# Fitting an antibody to the strands of an AsnC/Lrp domain

How can an antibody cover a patch of nonpolar side chains while accommodating the charges and backbone groups around it? This site presents leucine, methionine and valine on strands that also carry arginine and glutamate, with loops alongside. The target is an AsnC/Lrp ligand binding domain-containing transcription regulator from candidate division MSBL1, possibly just one domain of it.

Target sequence: MAEALILINVEVGTMEKVFERIKKMEQVQRSAMITGPYDIMALAQGRDIEEISQTLMKKIRKIGGVKETTTCVEIE

Starting antibody Fv: VH: QVQLVQSGAEVKKPGASVKVSCKAFGYTSTRYFIHWVRQAPGQGLEWVGWIMFLLKQTNYAQKFQGRVTMTRDTSISTAYMELSRLRSDDTAVYYCARAKLPFSKLDIWGQGTMVTVSS VL: DIQMTQSPSSVSASVGDRVTIACRASESISSYLNWYQQRPGKAPQLLIYAASNLQSGVPSRFSGSGSGTDFTLTINSLQPEDFATYYCQQDYSSQLTFGGGTKLEIK

The predicted pose of the binder on its target:
Amino acid sequence: MAEALILINVEVGTMEKVFERIKKMEQVQRSAMITGPYDIMALAQGRDIEEISQTLMKKIRKIGGVKETTTCVEIE
Amino acid sequence: QVQLVQSGAEVKKPGASVKVSCKAFGYTSTRYFIHWVRQAPGQGLEWVGWIMFLLKQTNYAQKFQGRVTMTRDTSISTAYMELSRLRSDDTAVYYCARAKLPFSKLDIWGQGTMVTVSS
Amino acid sequence: DIQMTQSPSSVSASVGDRVTIACRASESISSYLNWYQQRPGKAPQLLIYAASNLQSGVPSRFSGSGSGTDFTLTINSLQPEDFATYYCQQDYSSQLTFGGGTKLEIK
């Protein structure tokens, strides 16, 4: 199993819509709306880093309102 | 050995701000979160928030939103907590503590910094 | 926020006794619960994480159990150095909260 922390920045006014979509994703174990430069964080789990980076990130980027994503794929 | 060392005690008047530092020793990575936890005299522990060193991301306790700012300087391995518009009930020992993840145990603690707010 | 309620608020015990401290969450937190020990005038120290895992260097007389909303810390055969205040803390939510503490005093 691989874990990654994903940081998501969203368009003005889309925070709750995006967060609810993120929270419901199968690979997202935990998520929160946060303060600072990014708006949402998600702790994701997958079979390997390829599944997280290729499958999950594509789904997240397609959510209306998502501006930017950054992945910290090595969470020890 | 990983160690967190905090700045010295502060005495402030109501309405002022205080900035407490927390320097990490023995770290070779910026892949950690520094949490801030306070304890008023004779009281329990209260979480204030955390900062991620890698991306300067923060998360604050709702109670402190708008009054607290957490920053860091990775070049000197130091995190900071600034609390503004101080009032007497902000008198407490302020601890920094490390976690590897935002949803995680606090396994290493600083020695604490006493902040006293009095007229 | 998730409210964490500890009981009792204080307990008196003798060296060699067995003590149990309870912690209750206002909603299910799965097993995302940590226990800390704080000796007078010192910073807290992590004892137990994820409800039941001993932190490195913690004596085996400490144990934790529970899941969901109800958790316990048990200290078997109290030693003089165990007289301290104990806190539970949930890390299930992004808004971390601590219990009110349980002070363990020598009888």

Every structure and binding effect described here is predicted by computation rather than measured. HC and LC denote the antibody's heavy and light chains, each numbered sequentially rather than by an antibody scheme. Every round is compared with the current lead, initially the starting design.

## Round 1: HC K56G

What follows from removing a lysine side chain in CDR-H2?

Prediction: A gain in computed binding, and this variant becomes the current lead. HC Lys56 only grazes target Pro37, and glycine makes no lasting contact. Elsewhere, HC Gln57 picks up target Leu7, while HC Leu101 loses target Ile75. Shedding the long, charged side chain may help the loop settle.

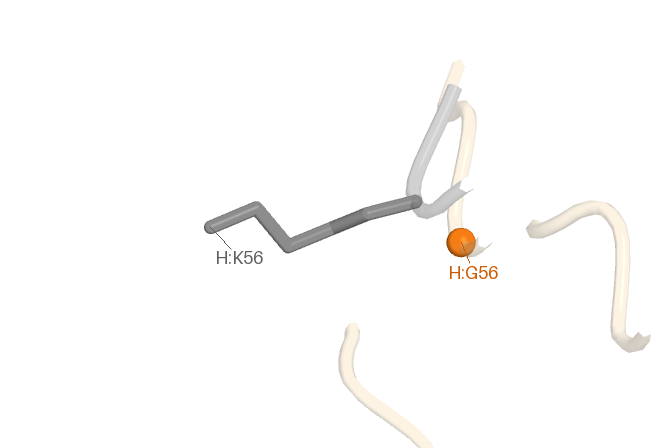
HC K56G, with no target residue near enough to draw; close-ups show old side chains in gray, new ones in orange and target residues in blue. The close-ups each come from a single predicted structure, whose polar contacts are dashed; only those that persist from model to model count as bonds in the text.

## Round 2: HC Y27F

Does the hydroxyl of this CDR-H1 tyrosine matter?

Prediction: Modelled binding is about level, so tyrosine stays. Neither ring holds a contact with the target, which probably leaves the hydroxyl little to contribute.

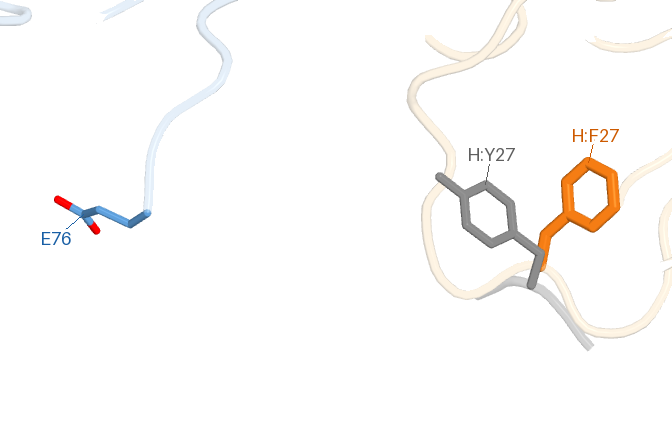
HC Y27F with target Glu76.

## Round 3: HC F103E

How does glutamate compare with phenylalanine in CDR-H3?

Prediction: A large predicted loss. HC Phe103 lies against target Arg30, Ser31, Ala32 and Met41, whereas the glutamate variant cannot be placed reliably. An acid might seem suited to the nearby arginine, but it probably cannot replace the ring's broad nonpolar surface.

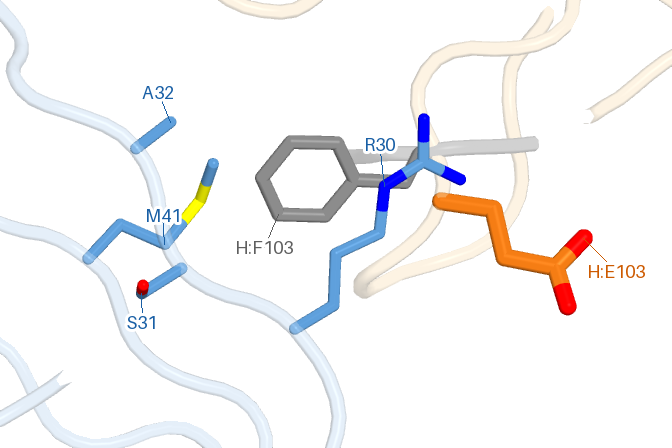
HC F103E with target Arg30, Ser31, Ala32 and Met41.

## Round 4: HC M52F and HC Q57V

What do a ring and a short, branched side chain do together in CDR-H2?

Prediction: The pair brings a predicted gain, and both changes join the current lead. HC Met52 touches target Leu5 and Cys72; phenylalanine touches Leu5 and Val73. HC Val57 keeps glutamine's contacts with target Leu7 and Tyr38 and adds Pro37, but gives up Ile34, Gly36 and a hydrogen bond to the Tyr38 backbone.

HC Phe33 also gains target Met41, HC Trp50 gains target Ile34, and HC Arg31 shifts its hydrogen bond from the backbone of target Val73 to that of Glu74. Better nonpolar packing is a plausible cause, but this round cannot credit either change alone.

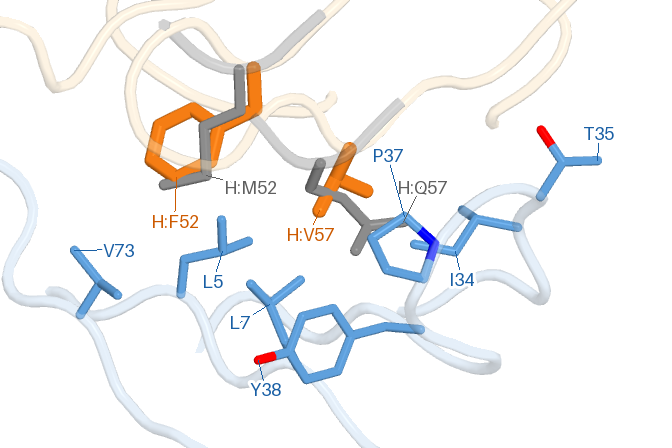
HC M52F and HC Q57V with target Leu5, Leu7, Ile34, Thr35, Pro37, Tyr38 and Val73.

## Round 5: LC D91W

What happens when tryptophan replaces an aspartate in CDR-L3?

Prediction: The predicted loss is large. LC Asp91 forms a backbone hydrogen bond with target Arg30, and the variant has no dependable bound arrangement. Added bulk beside the arginine could be responsible, as could the missing negative charge.

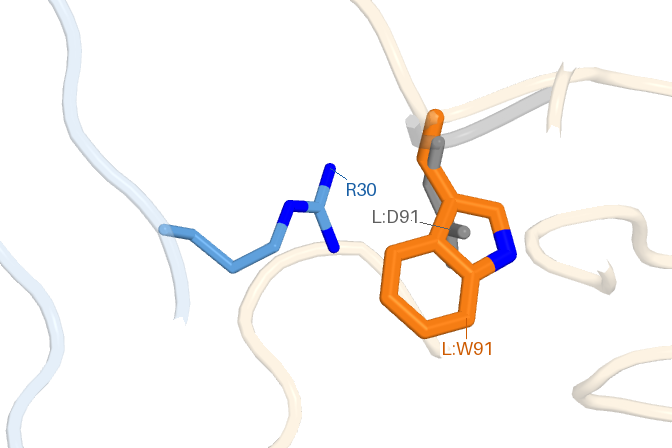
LC D91W, overlaid on the earlier design's pose, with target Arg30.

## Round 6: HC F103Y

What does adding a hydroxyl to this CDR-H3 ring do?

Prediction: It causes a predicted loss. HC Tyr103 retains target Arg30, Ala32 and Met41 and adds a backbone hydrogen bond with Arg30, but drops Ser31. HC Phe33 also loses target Met41, and HC Trp50 loses target Ile34. The new bond apparently does not repay the disturbed packing.

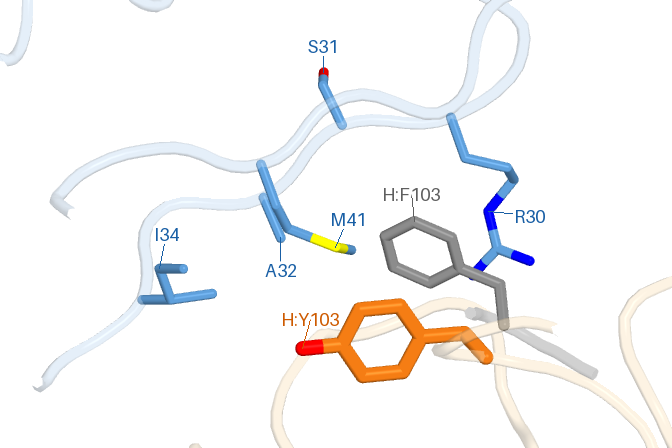
HC F103Y with target Arg30, Ser31, Ala32, Ile34 and Met41.

## Round 7: LC Y32D

Which suits this CDR-L1 position, a ring or an acid?

Prediction: Aspartate gives a predicted loss, so the ring stays. LC Tyr32 rests against target Arg30, while aspartate forms a salt bridge with it. Pairing charges means stripping water from both, which may make the bridge worth less than the aromatic contact.

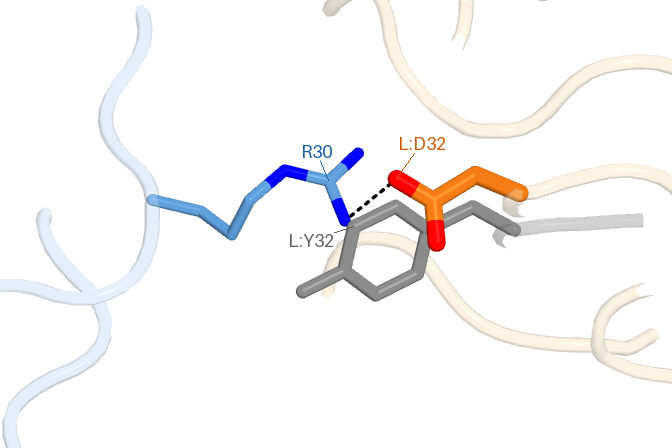
LC Y32D with target Arg30.

## Round 8: HC F52L

How does leucine fare in place of this CDR-H2 phenylalanine?

Prediction: A loss in modelled binding. HC Phe52 sits against target Leu5 and Val73, whereas leucine merely brushes Leu7 and Val73. HC Arg31 gains target Glu76 and LC Asp91 forms a salt bridge with target Arg30, but these do not compensate. The ring seems to fill this space better.

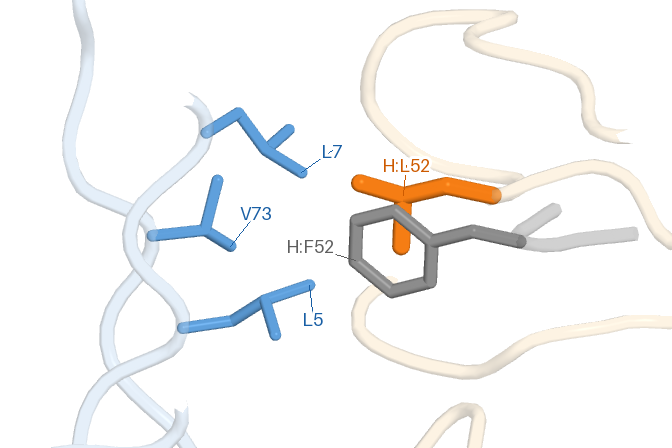
HC F52L with target Leu5, Leu7 and Val73.

## Round 9: HC L106F

Does a larger nonpolar residue late in CDR-H3 make a difference?

Prediction: Expected binding is essentially unchanged, and leucine is retained. Neither side chain engages the target steadily.

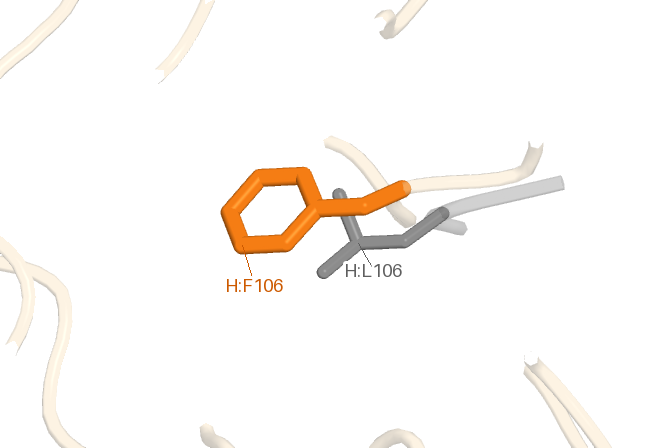
HC L106F, with no target residue close enough to show.

## Round 10: HC R31T and HC F103E

What if threonine in CDR-H1 accompanies glutamate in CDR-H3?

Prediction: Together they produce a large predicted loss. In the current lead, HC Arg31 touches target Val73 and hydrogen-bonds to the Glu74 backbone, while HC Phe103 covers target Arg30 through Ala32 and Met41. The variant yields no trustworthy complex. F103E alone is already very damaging, so the effect of R31T is unknown.

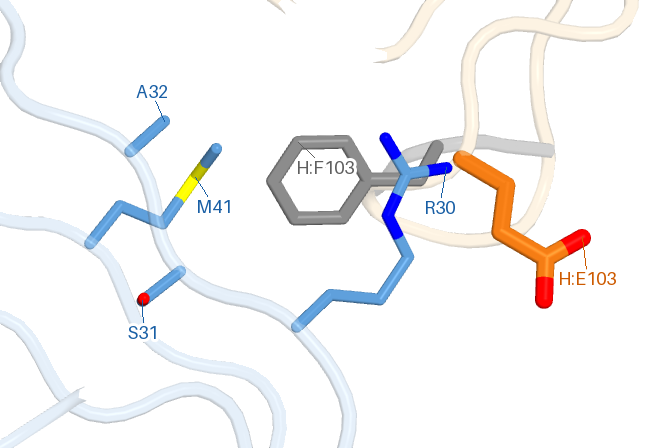
HC F103E with target Arg30, Ser31, Ala32 and Met41.

## Round 11: HC L101P

How does CDR-H3 respond to a proline beside HC Pro102?

Prediction: Computed binding suffers a large loss. HC Leu101 contacts target Ile75 in the current lead; with proline, the antibody's placement becomes uncertain. Proline restricts the backbone, so it may reshape the loop as well as remove leucine's contact.

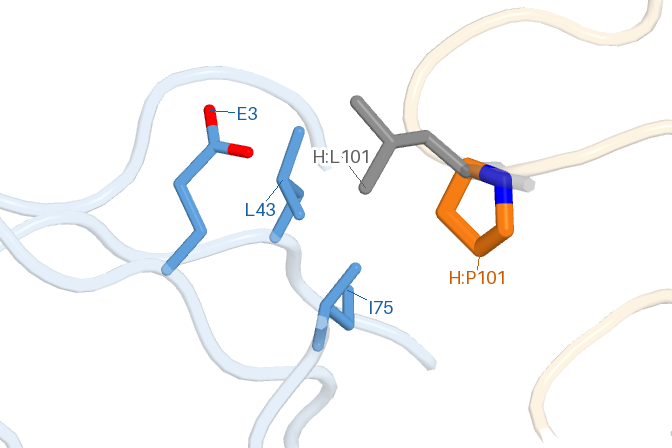
HC L101P with target Glu3, Leu43 and Ile75.

## Round 12: HC L55W

What comes of enlarging this CDR-H2 leucine to tryptophan?

Prediction: A large loss is predicted. HC Leu55 nestles against target Val73, and no convincing binding geometry emerges with tryptophan. The double ring may be too big to fit against this strand.

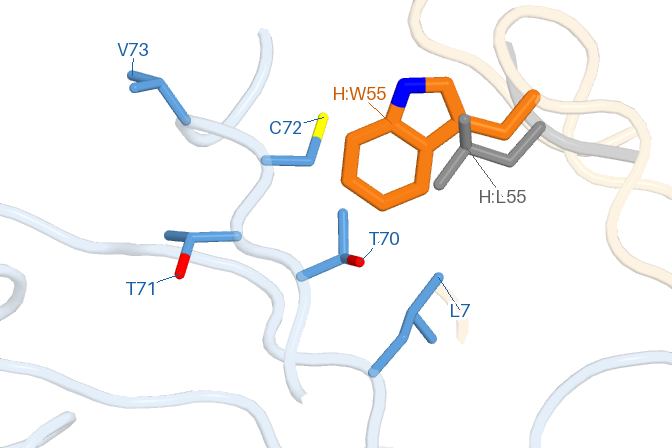
HC L55W with target Leu7, Thr70, Thr71, Cys72 and Val73.

## Round 13: HC F33R and LC D91E

What is the effect of arginine in CDR-H1 plus a longer acid in CDR-L3?

Prediction: The combination is a large predicted loss. HC Phe33 covers target Leu5 and Met41, and LC Asp91 has its backbone hydrogen bond with target Arg30. The variant's contacts cannot be assigned reliably. A charge on that nonpolar patch is a plausible problem, although neither change is tested alone.

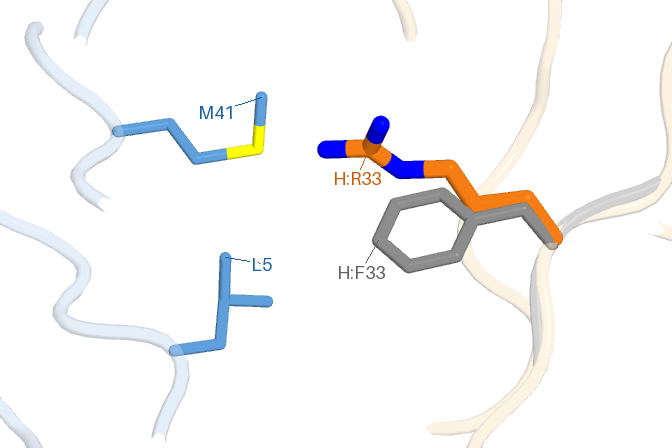
HC F33R, overlaid on the earlier design's pose, with target Leu5 and Met41.

## Round 14: HC V57A

What comes of trimming this CDR-H2 valine to alanine?

Prediction: A large predicted gain makes this the current lead. Alanine keeps target Leu7 and Tyr38 but releases Pro37, and neighboring HC Thr58 gains a hydrogen bond to the backbone of target Thr35. The smaller side chain may let the two loops fit together more closely.

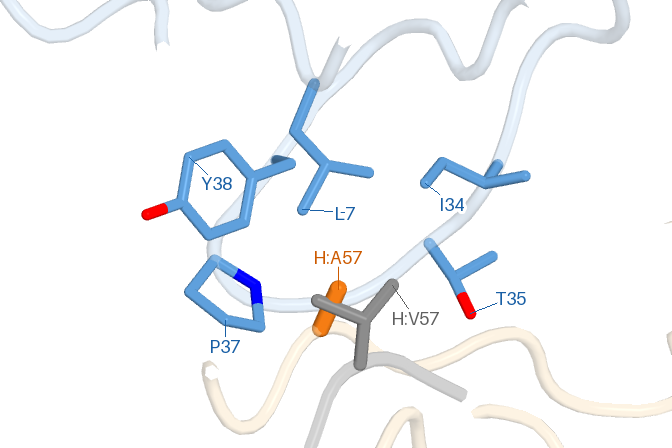
HC V57A with target Leu7, Ile34, Thr35, Pro37 and Tyr38.

## Round 15: HC G56V

Does it matter if this CDR-H2 glycine becomes valine?

Prediction: Computed binding holds roughly steady, so glycine stays. HC Gly56 skims target Pro37, and valine skims Pro37 and Tyr38. HC Ser29 gains a hydrogen bond to target Glu76, while HC Phe33, Leu55 and Thr58 lose target Met41, Val73 and Thr35, respectively. These shifts do not readily explain the tie, but the result suggests that round 1 owes more to removing lysine than to glycine's flexibility.

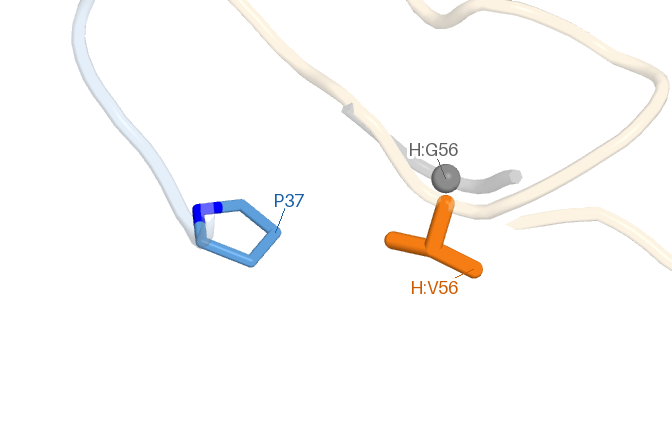
HC G56V with target Pro37.

## The final design

The best design overall comes from round 14. It carries HC M52F, K56G and Q57A, for a large predicted gain over the start, and its interface is modelled with confidence.

Final sequences: VH: QVQLVQSGAEVKKPGASVKVSCKAFGYTSTRYFIHWVRQAPGQGLEWVGWIFFLLGATNYAQKFQGRVTMTRDTSISTAYMELSRLRSDDTAVYYCARAKLPFSKLDIWGQGTMVTVSS VL: DIQMTQSPSSVSASVGDRVTIACRASESISSYLNWYQQRPGKAPQLLIYAASNLQSGVPSRFSGSGSGTDFTLTINSLQPEDFATYYCQQDYSSQLTFGGGTKLEIK

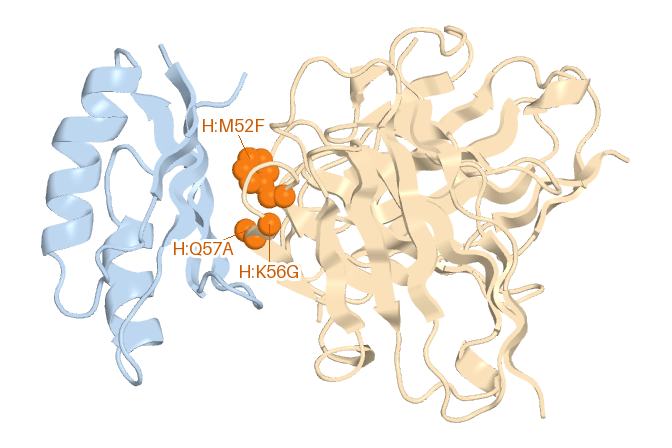
The final complex, with the target in pale blue, the antibody in pale orange and side chains that differ from the start as orange spheres.

## What this target wants from a binder

The predictions favor closely fitted nonpolar side chains over the strands. Aromatic HC Phe33 and Phe52 cover target Leu5, HC Trp50 covers target Ile34 and Met41, and HC Leu54 and Leu55 meet target Val73. HC Leu101 and Pro102 share target Ile75. Around target Arg30, the preferred residues are phenylalanine at HC 103, tyrosine at LC 32 and aspartate at LC 91.

Beside the target loop from Ile34 to Tyr38, the models favor alanine at HC 57 and accept glycine or valine at HC 56. In the final design, HC Thr58, Asn59 and Tyr60 all form hydrogen bonds with target Thr35.

The predictions argue against swapping the rings beside target Arg30 for acids, adding a hydroxyl at HC 103, placing tryptophan at HC 55 or LC 91, and putting proline at HC 101. Here, a new salt bridge or hydrogen bond is expected to be a poor trade when it costs aromatic packing.